Varying an antibody against a winged helix-turn-helix regulator

The surface covered by this antibody consisted of one face of a helix, the loop leading into it and a short strand beyond it. It belonged to a winged helix-turn-helix transcriptional regulator from Acidobacteriota, and it offered a small hydrophobic patch flanked by charged and polar side chains.

Target sequence: MPTEMTTLADSETMIPPDAGENVYDDGHLRVEHDNYYVSLDGRTLKLPRKEFLILSRLARNPDRIVPAEDIWLHAWGSRAPFNAESLHVHIYRLRQRLGPAGLRIETMINVGYRLMAPARGGNAASGHEG

Starting antibody Fv: VH: QVQLVQSGAEVKKPGASVKVSCKASGYTFTNYIMHWVRQAPGQGLEWMGWIFPGDGDTNYAQKVQGRVTMTADTSTSTAYMDLRSLRSDDTAVYYCARAYRDIPMLVWGQGTTVTVSS VL: DIVMTQTPLSLSVTPGQPASISCKSSQSLLRSHNGNSLYWYLQKPGQPPQLLIYEASKRASGVPDRFSGSGSGTDFTLKISRVEAEDVGIYYCMQDLGEPNTFGQGTKVEIK

The two are predicted to dock like this:
């Protein structure tokens, strides 16, 4: 009877790699995180670096609130003091550049921001083997 | 409290330039967008553009693109709007207005009258 | 550009009576999660504009509760339940969904 979780964790090759997490694609907005690439409905959208990093961080956790400080750390790094008002201005600019997709960036006052995926057909439950 | 104090009235000839100032106090100047809006005599409000003093980013209304420059001096907490190649239809009261979060124009300056006449 | 159309352009009101101002946008101002990007301003004679209502229905600090905003999408209304002399001025709606920010033509409210 194996009682040592350490052994399983140390040799665990079952921990999945990052496969499939390099791209967010909801059918309208596509973000390729490692390629610094964004498209809207198939058309390339060039974003300033900070706006891309903000979008990338939000798109890694769609439909979930991302705390403002986490977004800041991702886009500005650990040496820049957190500035919620400056973040808000960059979110404002990002929304403007994303057109319809920008309307899906939600502000959670005093908490953070959330990218809402559109209501996608083909259920998240993936239906069944029908 | 938040205040925006603008420079005094100006009388200019066509073809000249005018630079209106807006001195901010009571808040962290670099954290908020500053809008510029004008109002011709007896007319409605017309957005001219904005500046973000934190990094100097600007966006200008197409109607004035190429003739306007918005700047900010963070050492004096003062925003500037420089309008060049003045025409008689640039006669207006010019306002600065500070954004706060999702409110684009929360606090307004008192206005600066610019008169362009031959 | 998003066109903002106000009606009426002028309104003469007996003190104490209600007033209603319509603002229509050429496209929906509704954001999926943050409500409508629609703002109401009052410009009293000789003064800069002042914010009355933000996000279509929320009163700004210090604005009396006789002012209310309603509507969604493309059709918005500002109501003054009981007009007072200090309410005289020009009322503007404004959108901040897209640049350029655009204003309605204004509605002048006078006391009869």
């Amino acid at each position: 009877m194996p009682t040592e979780m350490t052994t399983l964790a140390d040799s665990e090759t079952m921990i999945p790699p990052d496969a499939g997490e390099n791209v967010y694609d909801d059918g309208h907005l596509r973000v390729e995180h490692d390629n610094y690439y964004v498209s809207l409905d198939g058309r390339t959208l060039k974003l300033p670096r900070k706006e891309f990093l903000i979008l990338s961080r939000l798109a890694r956790n769609p439909d979930r609130i991302v705390p403002a400080e986490d977004i800041w750390l991702h886009a500005w790094g650990s040496r820049a003091p957190f500035n919620a008002e400056s973040l808000h201005v960059h979110i404002y600019r990002l929304r403007q550049r994303l057109g319809p997709a920008g309307l899906r960036i939600e502000t959670m006052i005093n908490v953070g921001y959330r990218l809402m995926a559109p209501a996608r057909g083909g259920n998240a439950a993936s239906g069944h083997e029908g | 409290q938040v205040q925006l104090v603008q420079s005094g009235a100006e009388v200019k000839k066509p073809g000249a330039s005018v630079k209106v100032s807006c001195k901010a106090s009571g808040y962290t100047f670099t954290n908020y967008i500053m809008h510029w809006v004008r109002q011709a005599p007896g007319q409605g409000l017309e957005w001219m553009g904005w500046i973000f003093p934190g990094d100097g980013d600007t966006n200008y209304a197409q109607k004035v693109q190429g003739r306007v420059t918005m700047t900010a001096d963070t050492s004096t907490s003062t925003a500037y709007m420089d309008l060049r190649s003045l025409r008689s239809d640039d006669t207006a009261v010019y306002y600065c207005a500070r954004a706060y979060r999702d409110i684009p124009m929360l606090v307004w300056g008192q206005g600066t009258t610019v008169t362009v006449s031959s | 550009d998003i066109v903002m159309t106000q009606t009426p352009l002028s309104l003469s009101v007996t003190p104490g009576q209600p007033a209603s101002i319509s603002c229509k946008s050429s496209q929906s101002l509704l954001r999926s999660h943050n409500g409508n990007s629609l703002y109401w301003y009052l410009q009293k004679p000789g003064q800069p504009p002042q914010l009355l209502i933000y996000e279509a229905s929320k009163r700004a600090s210090g604005v009396p509760d006789r002012f209310s905003g309603s509507g969604s999408g493309t059709d918005f209304t500002l109501k003054i339940s009981r007009v007072e002399a200090e309410d005289v001025g020009i009322y503007y709606c404004m959108q901040d969904l897209g640049e350029p920010n655009t204003f309605g033509q204004g509605t002048k409210v006078e006391i009869k």

HC and LC mark the antibody's heavy and light chains, each numbered sequentially rather than by an antibody scheme. Each variant was compared with the template, meaning the best design up to that point. All structures and changes in binding were computed, and none was checked by experiment.

The first replacement, LC H33→R, changed a CDR-L1 histidine that rested against E106 on the target's strand. Predicted binding was reduced. The variant could not be placed reliably on the target, so its contacts offered no explanation.

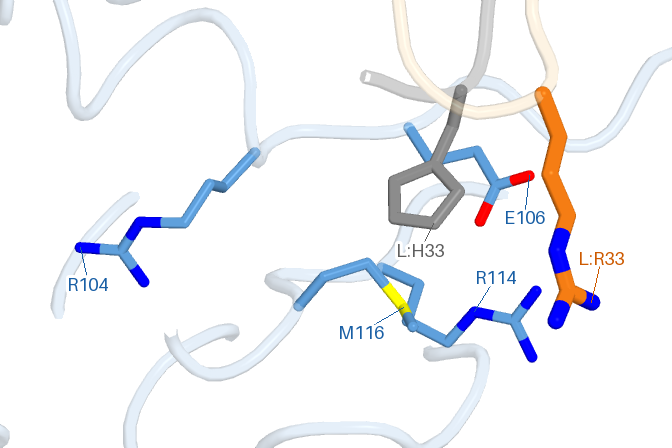
LC H33→R near target R104, E106 and R114, with the old side chain in gray, the new one in orange and target residues in blue. Dashes in these pictures mark polar contacts in a single prediction; the discussion ignores those that don't recur across predictions.

In CDR-H1, HC Y32→R replaced a tyrosine that lay against target E85. Predicted binding was essentially unchanged. The arginine formed a salt bridge with E85 while HC R101 lost its own, suggesting that one charge pair had simply displaced another.

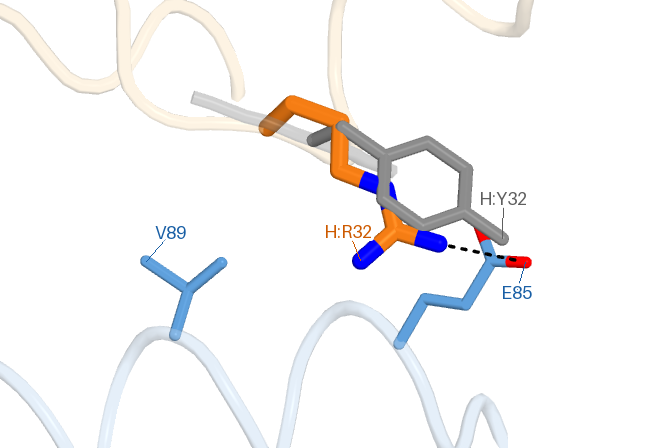
HC Y32→R beside target E85 and V89.

Next door, HC I33→L altered a residue sitting on V89 and Y92, the hydrophobic patch of the target helix. Predicted binding improved greatly, and this variant became the template. Leucine touched the same two residues, while HC F52 gained contact with target H90 and LC N34 lost a hydrogen bond to the backbone of target T107. Leucine branches farther from the backbone than isoleucine, which may have let it and its neighbors settle better on the helix.

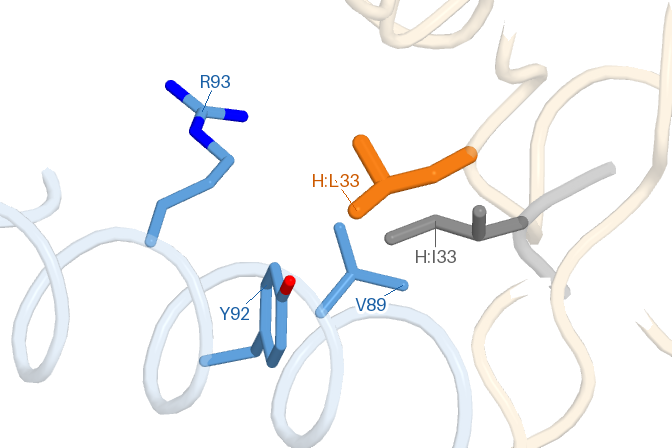
HC I33→L with target V89, Y92 and R93.

HC R101→Y exchanged the CDR-H3 arginine that paired with target E85 and met target H88 through packing and a backbone hydrogen bond. The result was a large reduction in predicted binding. No dependable model of the complex emerged, though losing the positive charge and having to fit a rigid ring were both plausible costs.

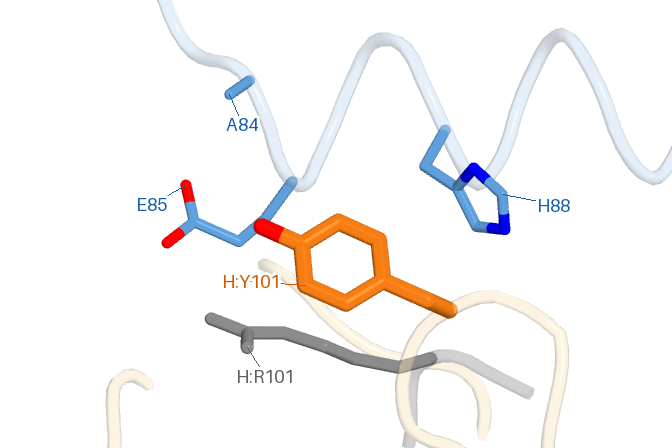
HC R101→Y near target A84, E85 and H88.

In the template, LC H33 hydrogen-bonded to target E106 and lay against both E106 and T107. With LC H33→V, predicted binding was reduced. Valine kept only the packing on E106, and LC E99 lost a backbone hydrogen bond to target Q96. A short, nonpolar side chain probably had too little to offer this polar stretch of strand.

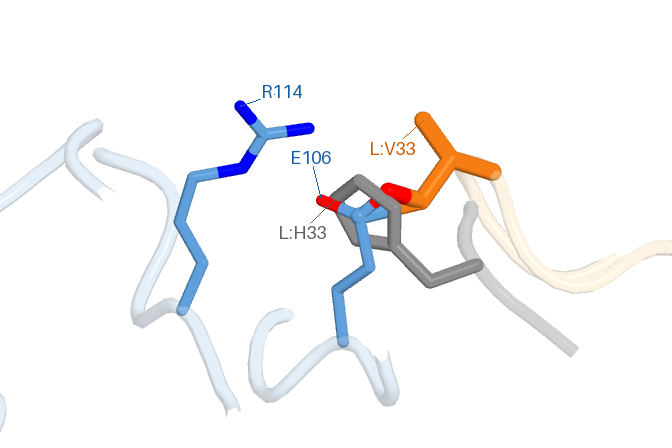
LC H33→V near target E106 and R114, with the old binder overlaid on the new pose.

The neighboring replacement LC S32→E involved a serine that only grazed target L103 and E106. It left predicted binding about the same. The glutamate found no lasting partner, and although LC N34 gained contacts with target E106 and T107, they brought no evident net benefit.

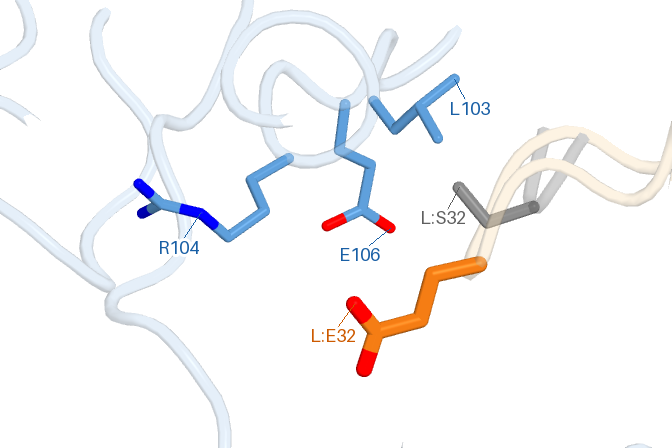
LC S32→E with target L103, R104 and E106.

In CDR-L3, LC E99→L replaced a glutamate that leaned on target Q96 and made a backbone hydrogen bond to it. Predicted binding was much improved, and the leucine joined the template. Both contacts persisted and none was added, so they did not explain the gain. One possibility is that the glutamate had been paying to shed water at the interface without a salt bridge in return.

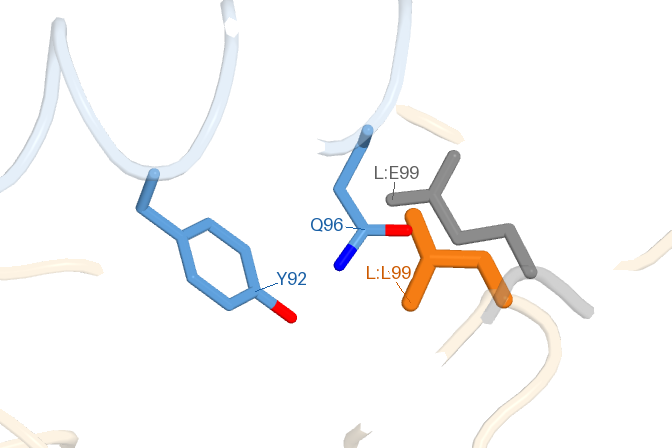
LC E99→L beside target Y92 and Q96.

HC F52→L removed a CDR-H2 ring that spanned target S86, V89 and H90. This sharply reduced predicted binding. Leucine touched V89 and R93 instead, HC N31 lost its hold on target N83 and E85, and LC L99 lost its backbone hydrogen bond to target Q96. The broad ring seemed to help seat the antibody along the helix.

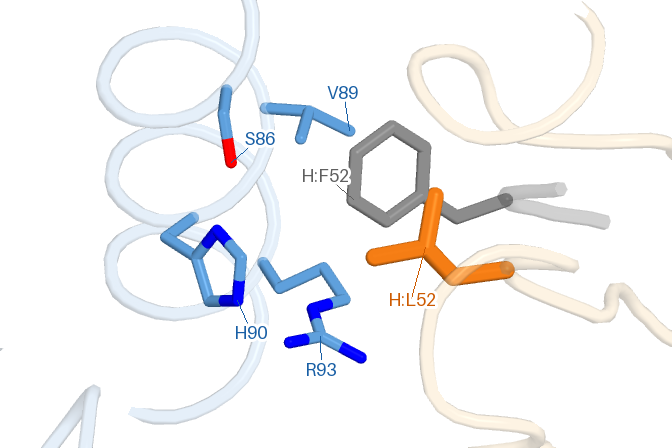
HC F52→L among target S86, V89, H90 and R93.

HC R101→G took away the side chain that bridged to target E85 and rested on target H88. Predicted binding was reduced. Only the backbone hydrogen bond to H88 survived. Together with the tyrosine result, this suggested that the arginine's charge and reach mattered, and that an ill-fitting ring might cost more than an empty space.

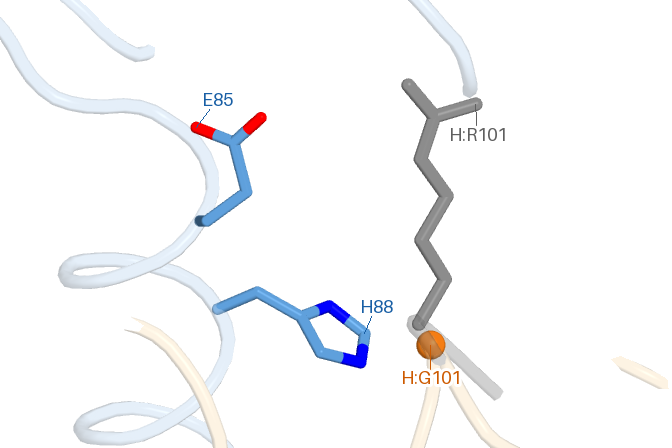
HC R101→G with target E85 and H88.

LC L99→Q put a neutral amide where leucine met target Q96 through packing and a backbone hydrogen bond. Predicted binding held roughly level, and the template kept leucine. Glutamine preserved both contacts and added a hydrogen bond to target Y92. Since glutamine resembles glutamate in shape, the earlier gain here probably came from removing the charge more than from adding hydrophobic surface.

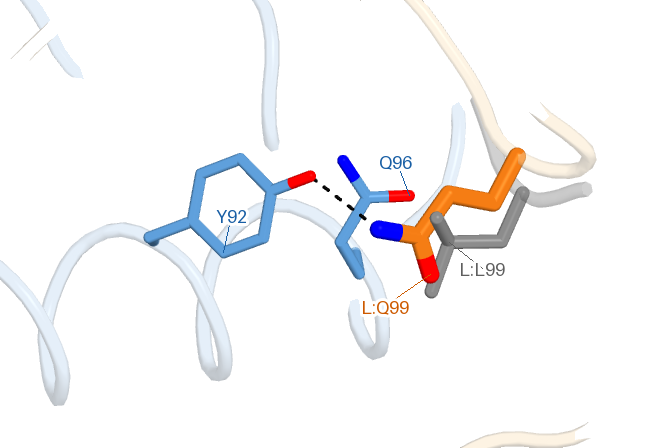
LC L99→Q next to target Y92 and Q96.

By this stage, LC H33 only brushed target E106 and T107. The replacement LC H33→N left predicted binding effectively unchanged. Asparagine rested on E106, while LC R31 came near the like-charged target R95 and LC S32 lost a hydrogen bond to the backbone of target L103. One modest polar side chain apparently stood in for another.

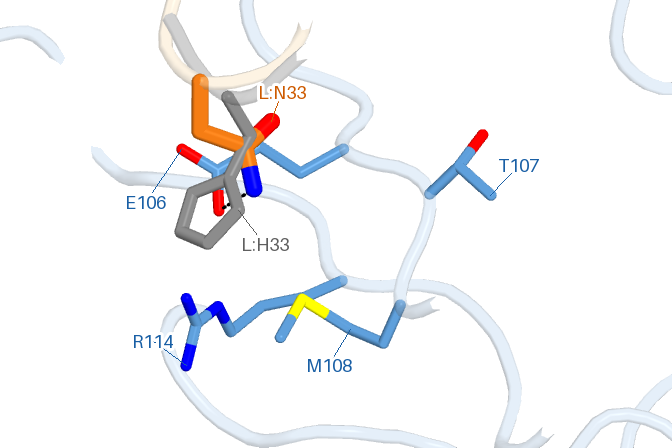
LC H33→N near target E106, T107, M108 and R114.

LC H33→Y placed a larger ring at the same site, where histidine skimmed target E106 and T107. Predicted binding improved, and the tyrosine was carried forward. It hydrogen-bonded to target R95 and nestled against R95, L103, I105, E106 and T107. Spanning helix and strand likely outweighed the contacts lost elsewhere, those of HC F52 with target S86 and of LC S32 with target L103.

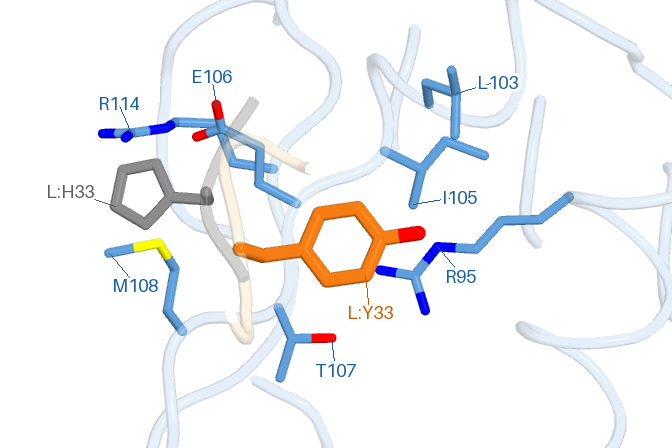
LC H33→Y with target R95, L103, I105, E106 and T107.

LC Y33→S kept a hydroxyl but removed the ring that lay between target R95 and the strand. A reduction in predicted binding followed. Serine scarcely reached target E106 and T107, and LC R31 again approached R95. The hydroxyl was presumably useful only on a side chain long enough to deliver it.

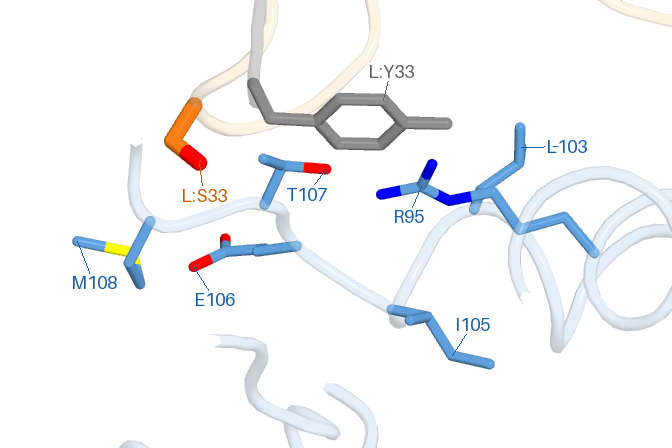
LC Y33→S with target R95, L103, I105, E106 and T107.

HC F52→L was then tried on the newer template, where the phenylalanine covered target V89 and H90. Once more, predicted binding was greatly reduced. Leucine again met V89 and R93, and HC N31 again let go of target N83 and E85, strengthening the inference that the ring supported the neighboring loop's contacts.

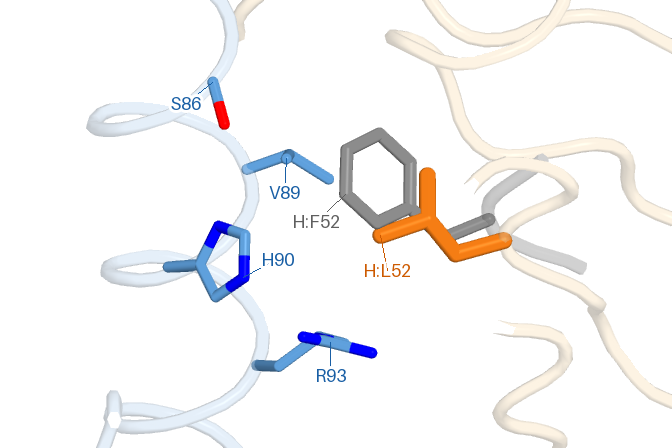
HC F52→L beside target S86, V89, H90 and R93.

In CDR-H3, HC D102→Y replaced an aspartate that hydrogen-bonded to target H88. The variant showed reduced predicted binding. Tyrosine lay against H88 and hydrogen-bonded to target T107 instead, while LC Y33 lost contact with target L103 and E106. Besides giving up the bond to H88, the new ring may have crowded the light-chain tyrosine.

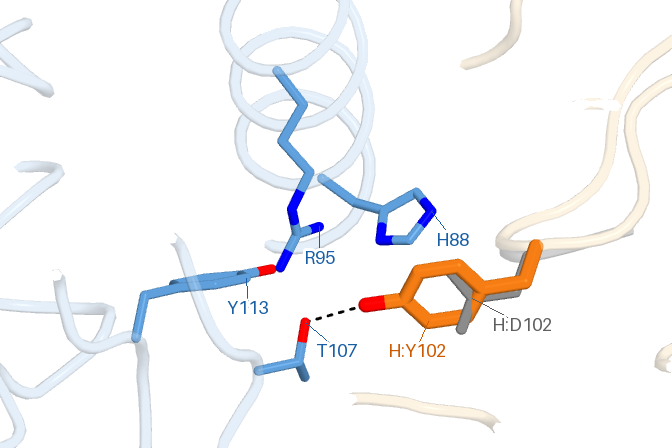
HC D102→Y near target H88, R95, T107 and Y113.

LC Y33→L substituted an aliphatic side chain for the ring that linked target R95 with L103 and the strand. Predicted binding was reduced. Leucine touched only target E106, and new contacts from LC N34 to target E106 and T107 did not make up the difference. Hydrophobic bulk alone appeared to be no substitute for tyrosine's flat shape and polar tip.

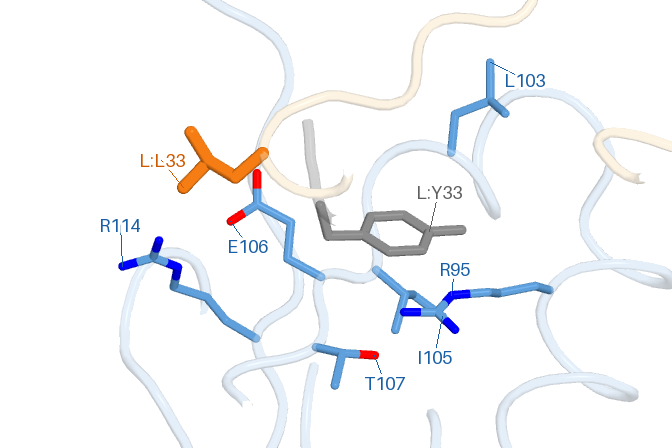
LC Y33→L among target R95, L103, I105, E106 and T107.

The best design of the series carried HC I33→L / LC H33→Y / LC E99→L. Its predicted binding was greatly improved over the start, and its interface was modelled with confidence.

Final sequence: VH: QVQLVQSGAEVKKPGASVKVSCKASGYTFTNYLMHWVRQAPGQGLEWMGWIFPGDGDTNYAQKVQGRVTMTADTSTSTAYMDLRSLRSDDTAVYYCARAYRDIPMLVWGQGTTVTVSS VL: DIVMTQTPLSLSVTPGQPASISCKSSQSLLRSYNGNSLYWYLQKPGQPPQLLIYEASKRASGVPDRFSGSGSGTDFTLKISRVEAEDVGIYYCMQDLGLPNTFGQGTKVEIK

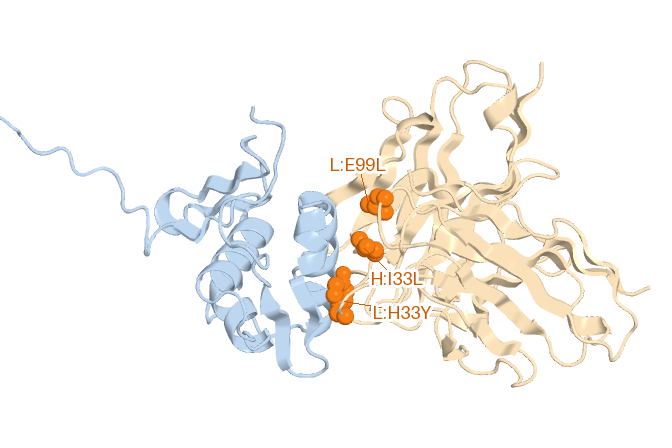
The whole final complex, with the target in pale blue, the antibody in pale orange and side chains that differ from the start as orange spheres.

Along the target helix, the predictions favored closely fitted hydrophobic side chains: leucine at HC 33 on target V89 and Y92, and phenylalanine at HC 52 on target V89 and H90. Beside them, they favored HC R101 opposite target E85 and the small, polar HC D102 at target H88. On the light chain, they preferred an uncharged residue at LC 99 against target Q96, either leucine or glutamine, and a tyrosine at LC 33 joining target R95 to the strand. The final model also had HC D55 and HC D57 paired with target R93, and LC D96 bonded to target Y92, although these positions were never varied.

The predictions argued against leucine at HC 52, glycine or tyrosine at HC 101, tyrosine at HC 102, glutamate at LC 99, and arginine or a small or aliphatic side chain in place of the ring at LC 33. Extra charges at HC 32 and LC 32 brought no clear benefit, even when one of them formed a salt bridge.